# Mutational analysis of a minibinder against a bacterial BsuPI domain protein

The target is a bacterial intracellular proteinase inhibitor BsuPI domain-containing protein.

Target sequence: MNISWKVSNRMLLTLGLSLLLAAGFGCWKEPGVHVSPAPAGVTPIQKGSNVNLQIAMNVDISGGHVIVHVTWKNTSETDTYLFEPWQVFRSNLMEGSLLGISQAEQKVDFLGPMVKRRASEEKDLIRLAPGQSLQAQQDITTQYQFATGMHVYSVIYSAFVQVSTPEKHITVHSLPVTFMLAR

Starting binder sequence: MTTYEVTPRVERKPGGYLLVHLEIIQIDPSGRRKRVQPFVYEIPDSDYPFIDERIAEFRVEAVGYNAAKAAQ

The two are predicted to dock like this:
Amino acid sequence: MNISWKVSNRMLLTLGLSLLLAAGFGCWKEPGVHVSPAPAGVTPIQKGSNVNLQIAMNVDISGGHVIVHVTWKNTSETDTYLFEPWQVFRSNLMEGSLLGISQAEQKVDFLGPMVKRRASEEKDLIRLAPGQSLQAQQDITTQYQFATGMHVYSVIYSAFVQVSTPEKHITVHSLPVTFMLAR
Amino acid sequence: MTTYEVTPRVERKPGGYLLVHLEIIQIDPSGRRKRVQPFVYEIPDSDYPFIDERIAEFRVEAVGYNAAKAAQ
């Protein structure tokens, strides 16, 4: 059912401060949207890449499509990582915070919507037990504002994922991967 | 004064969920139209009897976000 209506709302023009969506991106986000400081009283902050979760990425340009392939490998002997389905590309909606794409150190805009998700139930989480690997792919051709012409891009995967033992959340990310795209 | 045109679309998904898509067009005082940050809300099927109330709530949040962003 599609319903169209218009909003006339002048109260929003003058008091942006009272709406304080935070500096920059102006939105409070679900976990996994950015690299954030750990909460107070927290487990250690990871440096650069995740020590116990290896994230390898490859970009395939074929037939006019830009396809990102990601492999997650749990190298811990004790920890299980728990992914939201969208964090491993098992959702109908891509989360724009998962891939940071740049061209010449300038951000390439994500073209998809801001997604407001309900908290996942435990049964919906994707488990990656010690020693296990997971692979997934995502077609990002229409999801990012790639420029016309031939350009070199850099992509980083980043997510705020759950660790079940002990229960906590940590930021994980890949090393940057470059790719060339002609459009 | 700047106004916002919100076009909702409700999409049913397998697994007992609805997606409520909001396309948002900003209309400036001169009448110039610009697509701004769209939103999608994932809600349970059980919310469908209250869909109009949910859309109204989501519209307030989504317009508020875009208005605050425009003021930066």

All structures and outcomes described here are computational predictions, plausible but not verified by measurement.

## The binder's sheet and helix

The first variant, K13->M/E61->D, scores above the starting design and becomes the current lead. Binder position 13, in strand 1, grazes target N92 with either side chain, and the shorter acid at helix position 61 keeps the salt bridge to target K116. The visible gain lies elsewhere: as the binder shifts, its E42 comes to rest against target R118 and hydrogen-bonds to that residue's backbone. This may account for the improvement, but neither mutation can be credited alone.

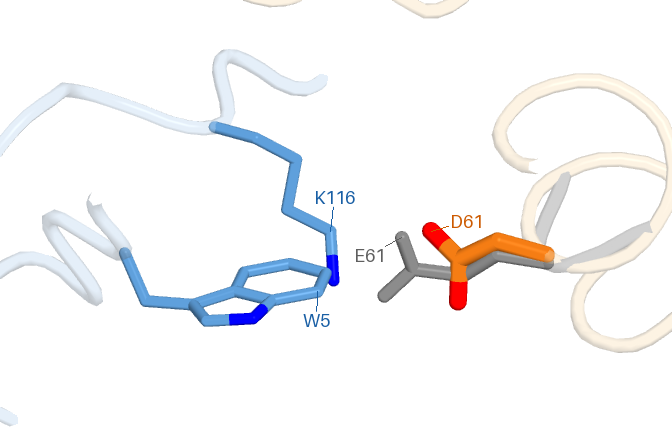
E61->D with target W5 and K116, the old binder laid onto the new pose; in close-ups, old side chains are gray, new ones orange and target residues blue. In every panel, a dashed line is a polar contact in that particular model; the text goes by what most predictions agree on, which may be fewer bonds.

With Q37->Y/V40->L/D61->L, predicted binding is greatly reduced, and the variant is discarded. In the current lead, binder loop residue Q37 hydrogen-bonds to the backbone of target G112 and lies against M114. Binder V40, in strand 4, sits against target L93 and P113 while pairing its backbone with M114 and K116. The model cannot place the variant reliably, so its contacts are unknown. Larger side chains at 37 and 40 may obstruct the strand pairing, and leucine at 61 cannot form a salt bridge.

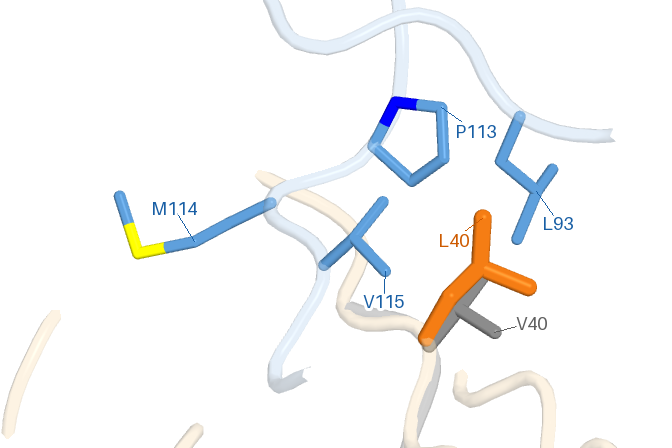
V40->L with target L93, P113, M114 and V115, the variant laid onto the earlier design's pose.

The single mutation L19->N, in binder strand 2, is expected to enhance affinity and is carried forward. Leucine rests against target L93, whereas asparagine only brushes it, and the binder adopts a different pose. Giving up a hydrophobic contact would ordinarily be a cost, so the local contacts do not explain the gain.

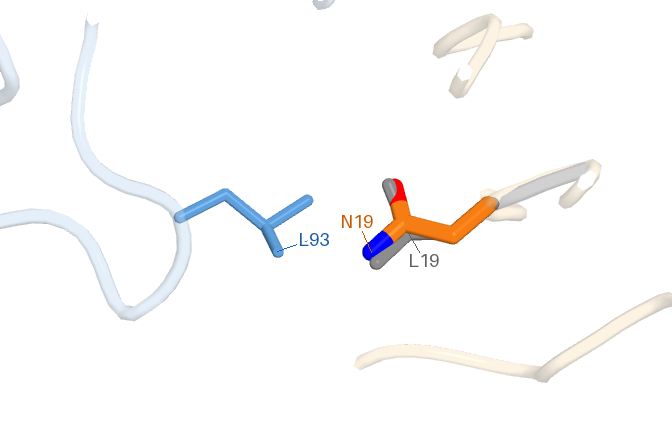
L19->N beside target L93, with the old binder laid onto the new pose.

## The binder's periphery and helix

Predicted binding is essentially unchanged by T7->K, and the current lead stands. The threonine, in binder strand 1, makes only glancing contact with target S4, and the lysine finds no lasting partner. Although the pose differs, the lost contact appears to be worth little.

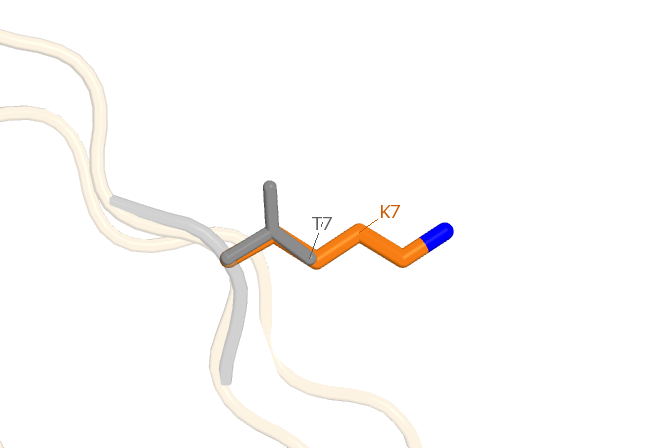
T7->K, with the old binder laid onto the new pose and no target residue near enough to draw.

R35->K, in binder strand 3, scores about level with the current lead and is not retained. The exchange preserves the positive charge, and neither side chain engages the target consistently. A neutral outcome fits such a position, even though the modelled pose again differs.

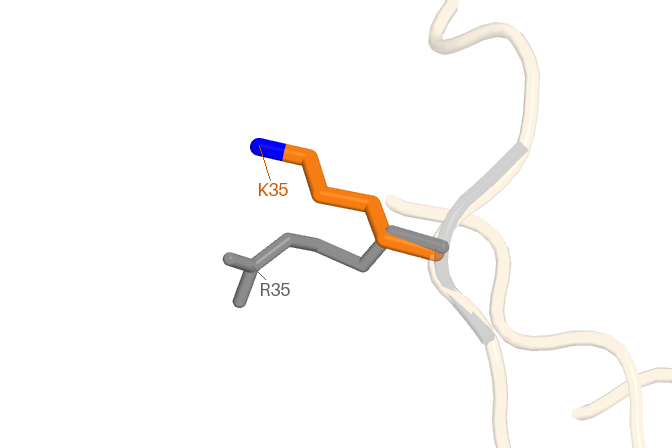
R35->K, with no target residue near enough to draw.

The calculation neither favors nor disfavors Y48->V/D61->V/G64->L, which is set aside. The pose shifts, binder loop position 48 loses its faint contact with target M1 and I3, and position 61 loses a contact with target K116 that is already marginal in the current lead. Leucine at helix position 64 settles against target L15 and L19, where glycine only skims L15. The added hydrophobic contact either contributes little or is offset by the other mutations.

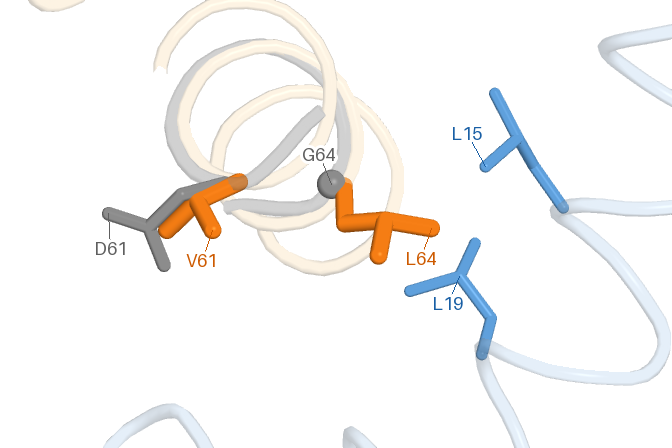
G64->L and D61->V with target L15 and L19, the old binder laid onto the new pose.

P8->S leaves predicted binding much as it is and is not adopted. The proline, in binder strand 1, lightly touches target I3 and S4; after a shift in pose, the serine has no stable contact. As at position 7, fleeting contacts with the target's N-terminal segment seem dispensable.

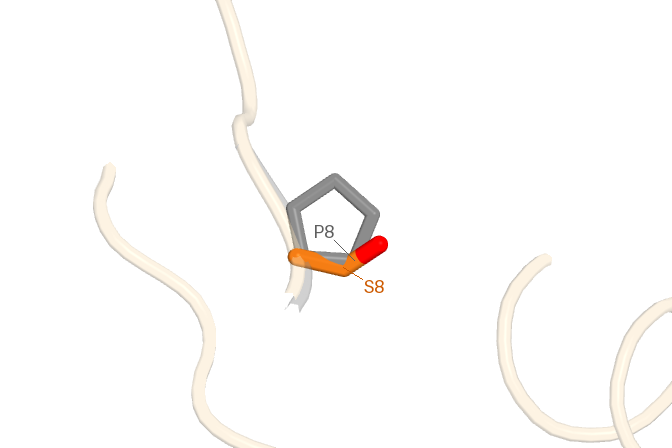
P8->S, with the old binder laid onto the new pose and no target residue close enough to show.

For D61->W, no appreciable change in affinity is expected, so the current lead keeps its aspartate. That residue only just reaches target K116, and the tryptophan makes no persistent target contact in the shifted complex. A large aromatic ring presumably offers little without a surface to cover.

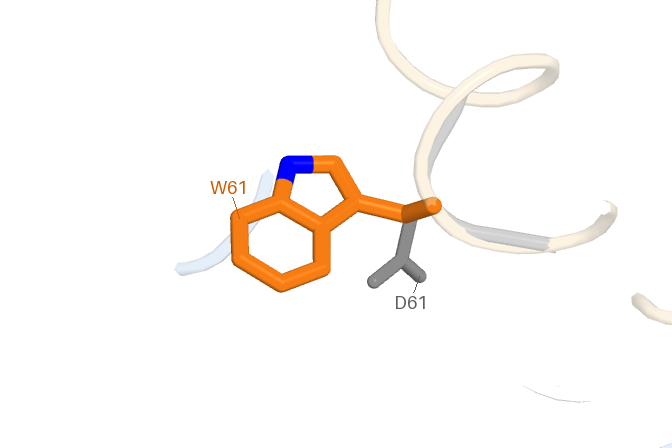
D61->W, with the old binder laid onto the new pose and no target residue within drawing range.

T7->I/I55->M scores about the same as the current lead and is dropped. The binder shifts, giving up both the slight contact of its T7 with target S4 and the packing of helix residue I55 against target W5. Neither replacement finds a steady partner, which again suggests that the target's N-terminal segment contributes little.

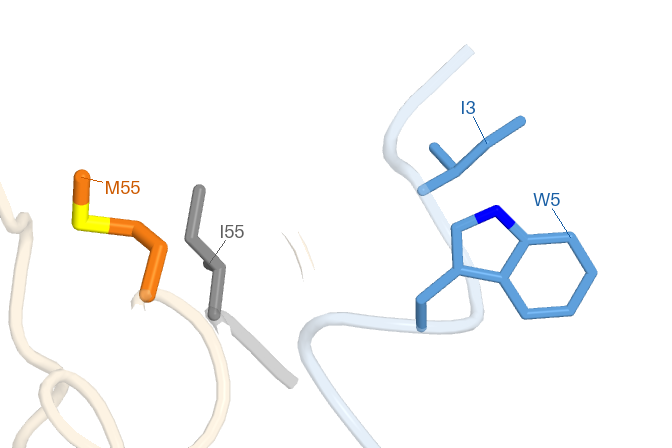
I55->M with target I3 and W5.

## Strand 4 and its neighbors

The variant T7->K/P44->D/N66->H is favored by the calculation and becomes the current lead. In binder strand 4, P44 has no regular target contact, whereas D44 forms a salt bridge with target R118. The pose also shifts, bringing binder Q37 against target P113. Binder K7 has no steady partner, nor does helix position 66 before or after mutation. Since T7->K alone is neutral, the new charge pair is a plausible source of the gain, although P44->D is not tested in isolation.

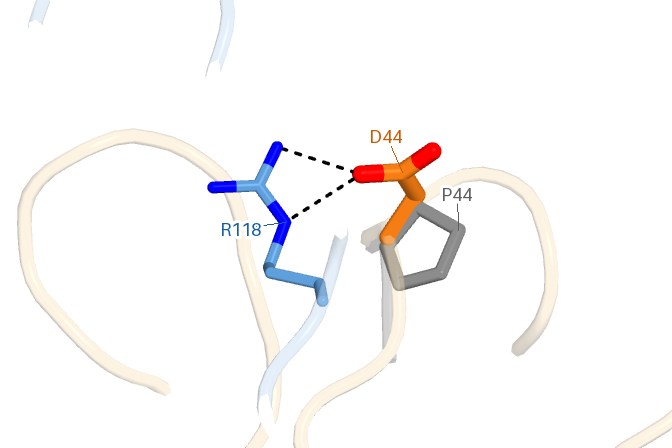
P44->D with target R118.

E42->W scores far below the current lead and is rejected. Binder E42, in strand 4, lies along target V115, R117 and R118, forming a salt bridge with R117 and a hydrogen bond to the R118 backbone. Tryptophan retains the main-chain pairing with target K116 and leans on target P85, W86 and R117, but loses the salt bridge and the bond to R118. In the shifted pose, binder Y17 also leaves R118, and new contacts from binder E11 and M13 to target N92 fail to compensate. This basic stretch of the target appears to suit a carboxylate much better than aromatic bulk.

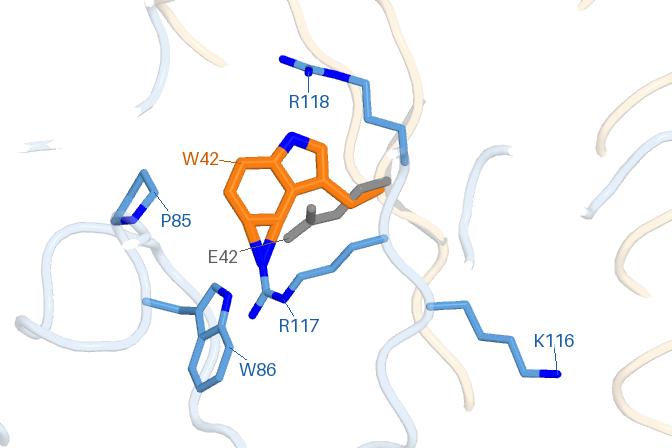
E42->W with target P85, W86, K116, R117 and R118, the old binder laid onto the new pose.

N19->L/D44->P is expected to reduce affinity, so the current lead remains. Both mutations restore starting residues. Binder L19 regains its packing against target L93, while P44 forfeits the salt bridge to target R118, and a shift takes binder E42 away from target V115. The result agrees with the earlier gains involving these positions, but the loss cannot be apportioned between them.

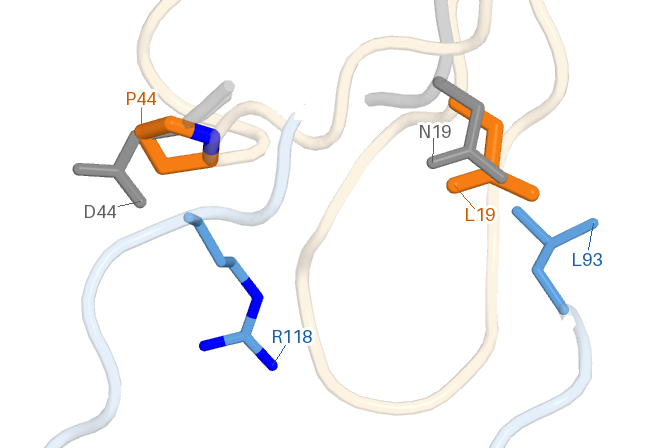
D44->P and N19->L with target L93 and R118.

F39->Y/Y41->I/D44->K is strongly disfavored by the calculation, and none of these strand 4 mutations is kept. Binder position 39 still lies against target M114 and K116, and position 41 against K116. Lysine at 44, however, loses the salt bridge to target R118 and may be repelled by the basic residues nearby. As the pose shifts, binder E42 parts from target V115, and binder D61 loses the salt bridge to K116 that it has in the current lead. Charge reversal is a reasonable suspect, though poorer packing at 39 or 41 may contribute.

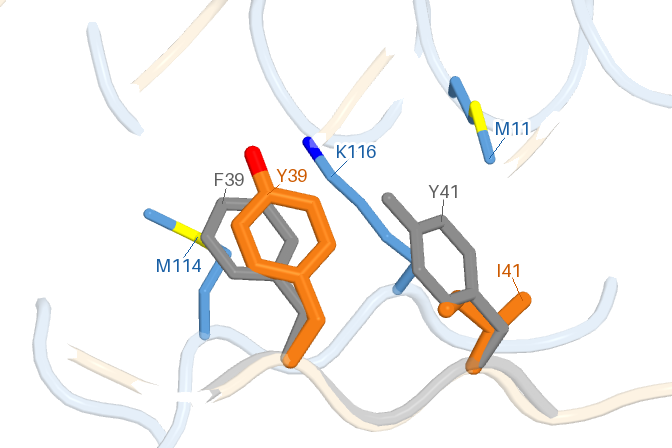
F39->Y and Y41->I with target M11, M114 and K116, the old binder laid onto the new pose.

Q37->Y/V40->L/I43->D sharply reduces predicted binding and is not carried forward. In the current lead, binder Q37 engages target G112, P113 and M114, binder V40 fits against target L93, P113 and V115, and binder I43 merely grazes target R118. No trustworthy pose emerges for the variant. Both variants containing Q37->Y/V40->L behave this way, which implicates that pair without distinguishing its members or excluding an effect of the third mutation.

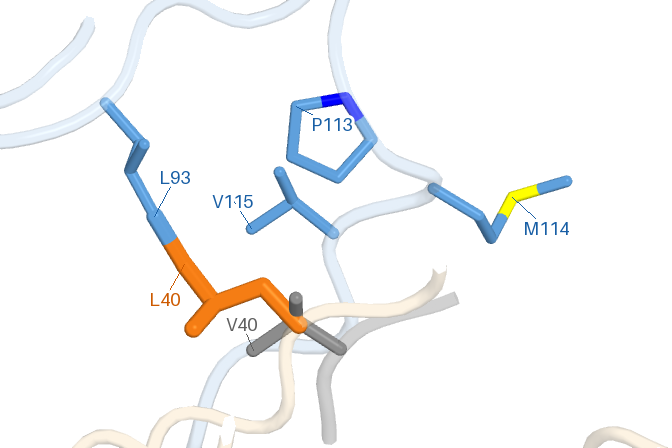
V40->L with target L93, P113, M114 and V115.

With N19->Q/D44->P/D45->E, predicted binding is about unchanged, and the current lead is retained. Binder position 19 trades its light touch on target L93 for a hydrogen bond to target N92, while loop position 45 remains without a steady partner. The pose shifts, and the salt bridges from binder D44 to target R118 and from binder D61 to target K116 both disappear. The new hydrogen bond may compensate; in this combination, at least, neither bridge appears indispensable.

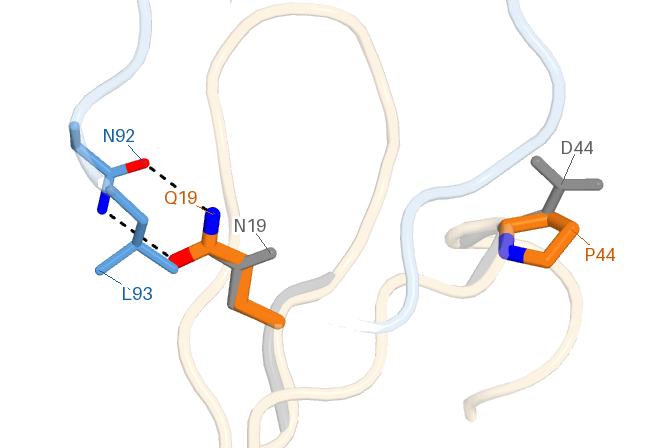
D44->P and N19->Q with target N92 and L93, the old binder laid onto the new pose.

## The interface as a whole

The best design carries T7->K/K13->M/L19->N/P44->D/E61->D/N66->H. It scores far above the starting binder, and its interface is predicted with confidence.

Final binder sequence: MTTYEVKPRVERMPGGYLNVHLEIIQIDPSGRRKRVQPFVYEIDDSDYPFIDERIAEFRVDAVGYHAAKAAQ

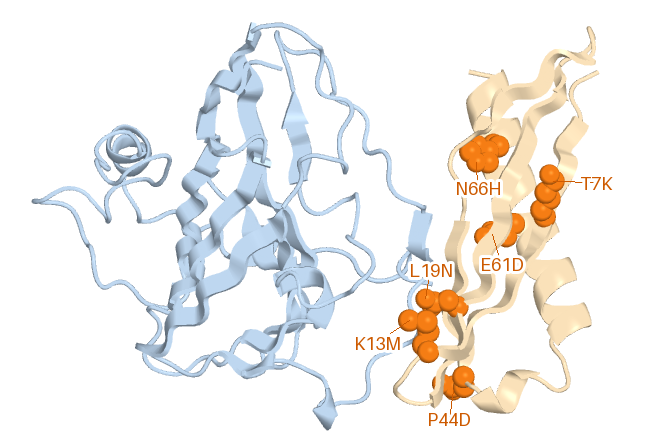
The final complex, with the target pale blue, the binder pale orange and side chains that differ from the start as orange spheres.

The predictions favor a binder that pairs with the target's M114–K116 strand through the backbones of P38, V40 and E42. Around this pairing, binder Q37 supplies a hydrogen bond to target G112, and the compact V40 fits against target L93, P113 and V115. The binder's aromatic F39, Y41 and Y65 together cover target M114 and K116, while its Y17 rests on target R118.

Acidic side chains suit the target's K116–R118 stretch. The evidence is clearest for glutamate at binder position 42. Aspartate at 44 is probably helpful, whereas position 61 tolerates nonpolar residues when its salt bridge is not formed. At binder position 19, a polar amide is favored over leucine.

The calculations argue against tryptophan at 42, against enlarging 37 and 40 together, and against lysine at 44 combined with F39->Y/Y41->I. They show no clear benefit from contacts with the target's N-terminal segment.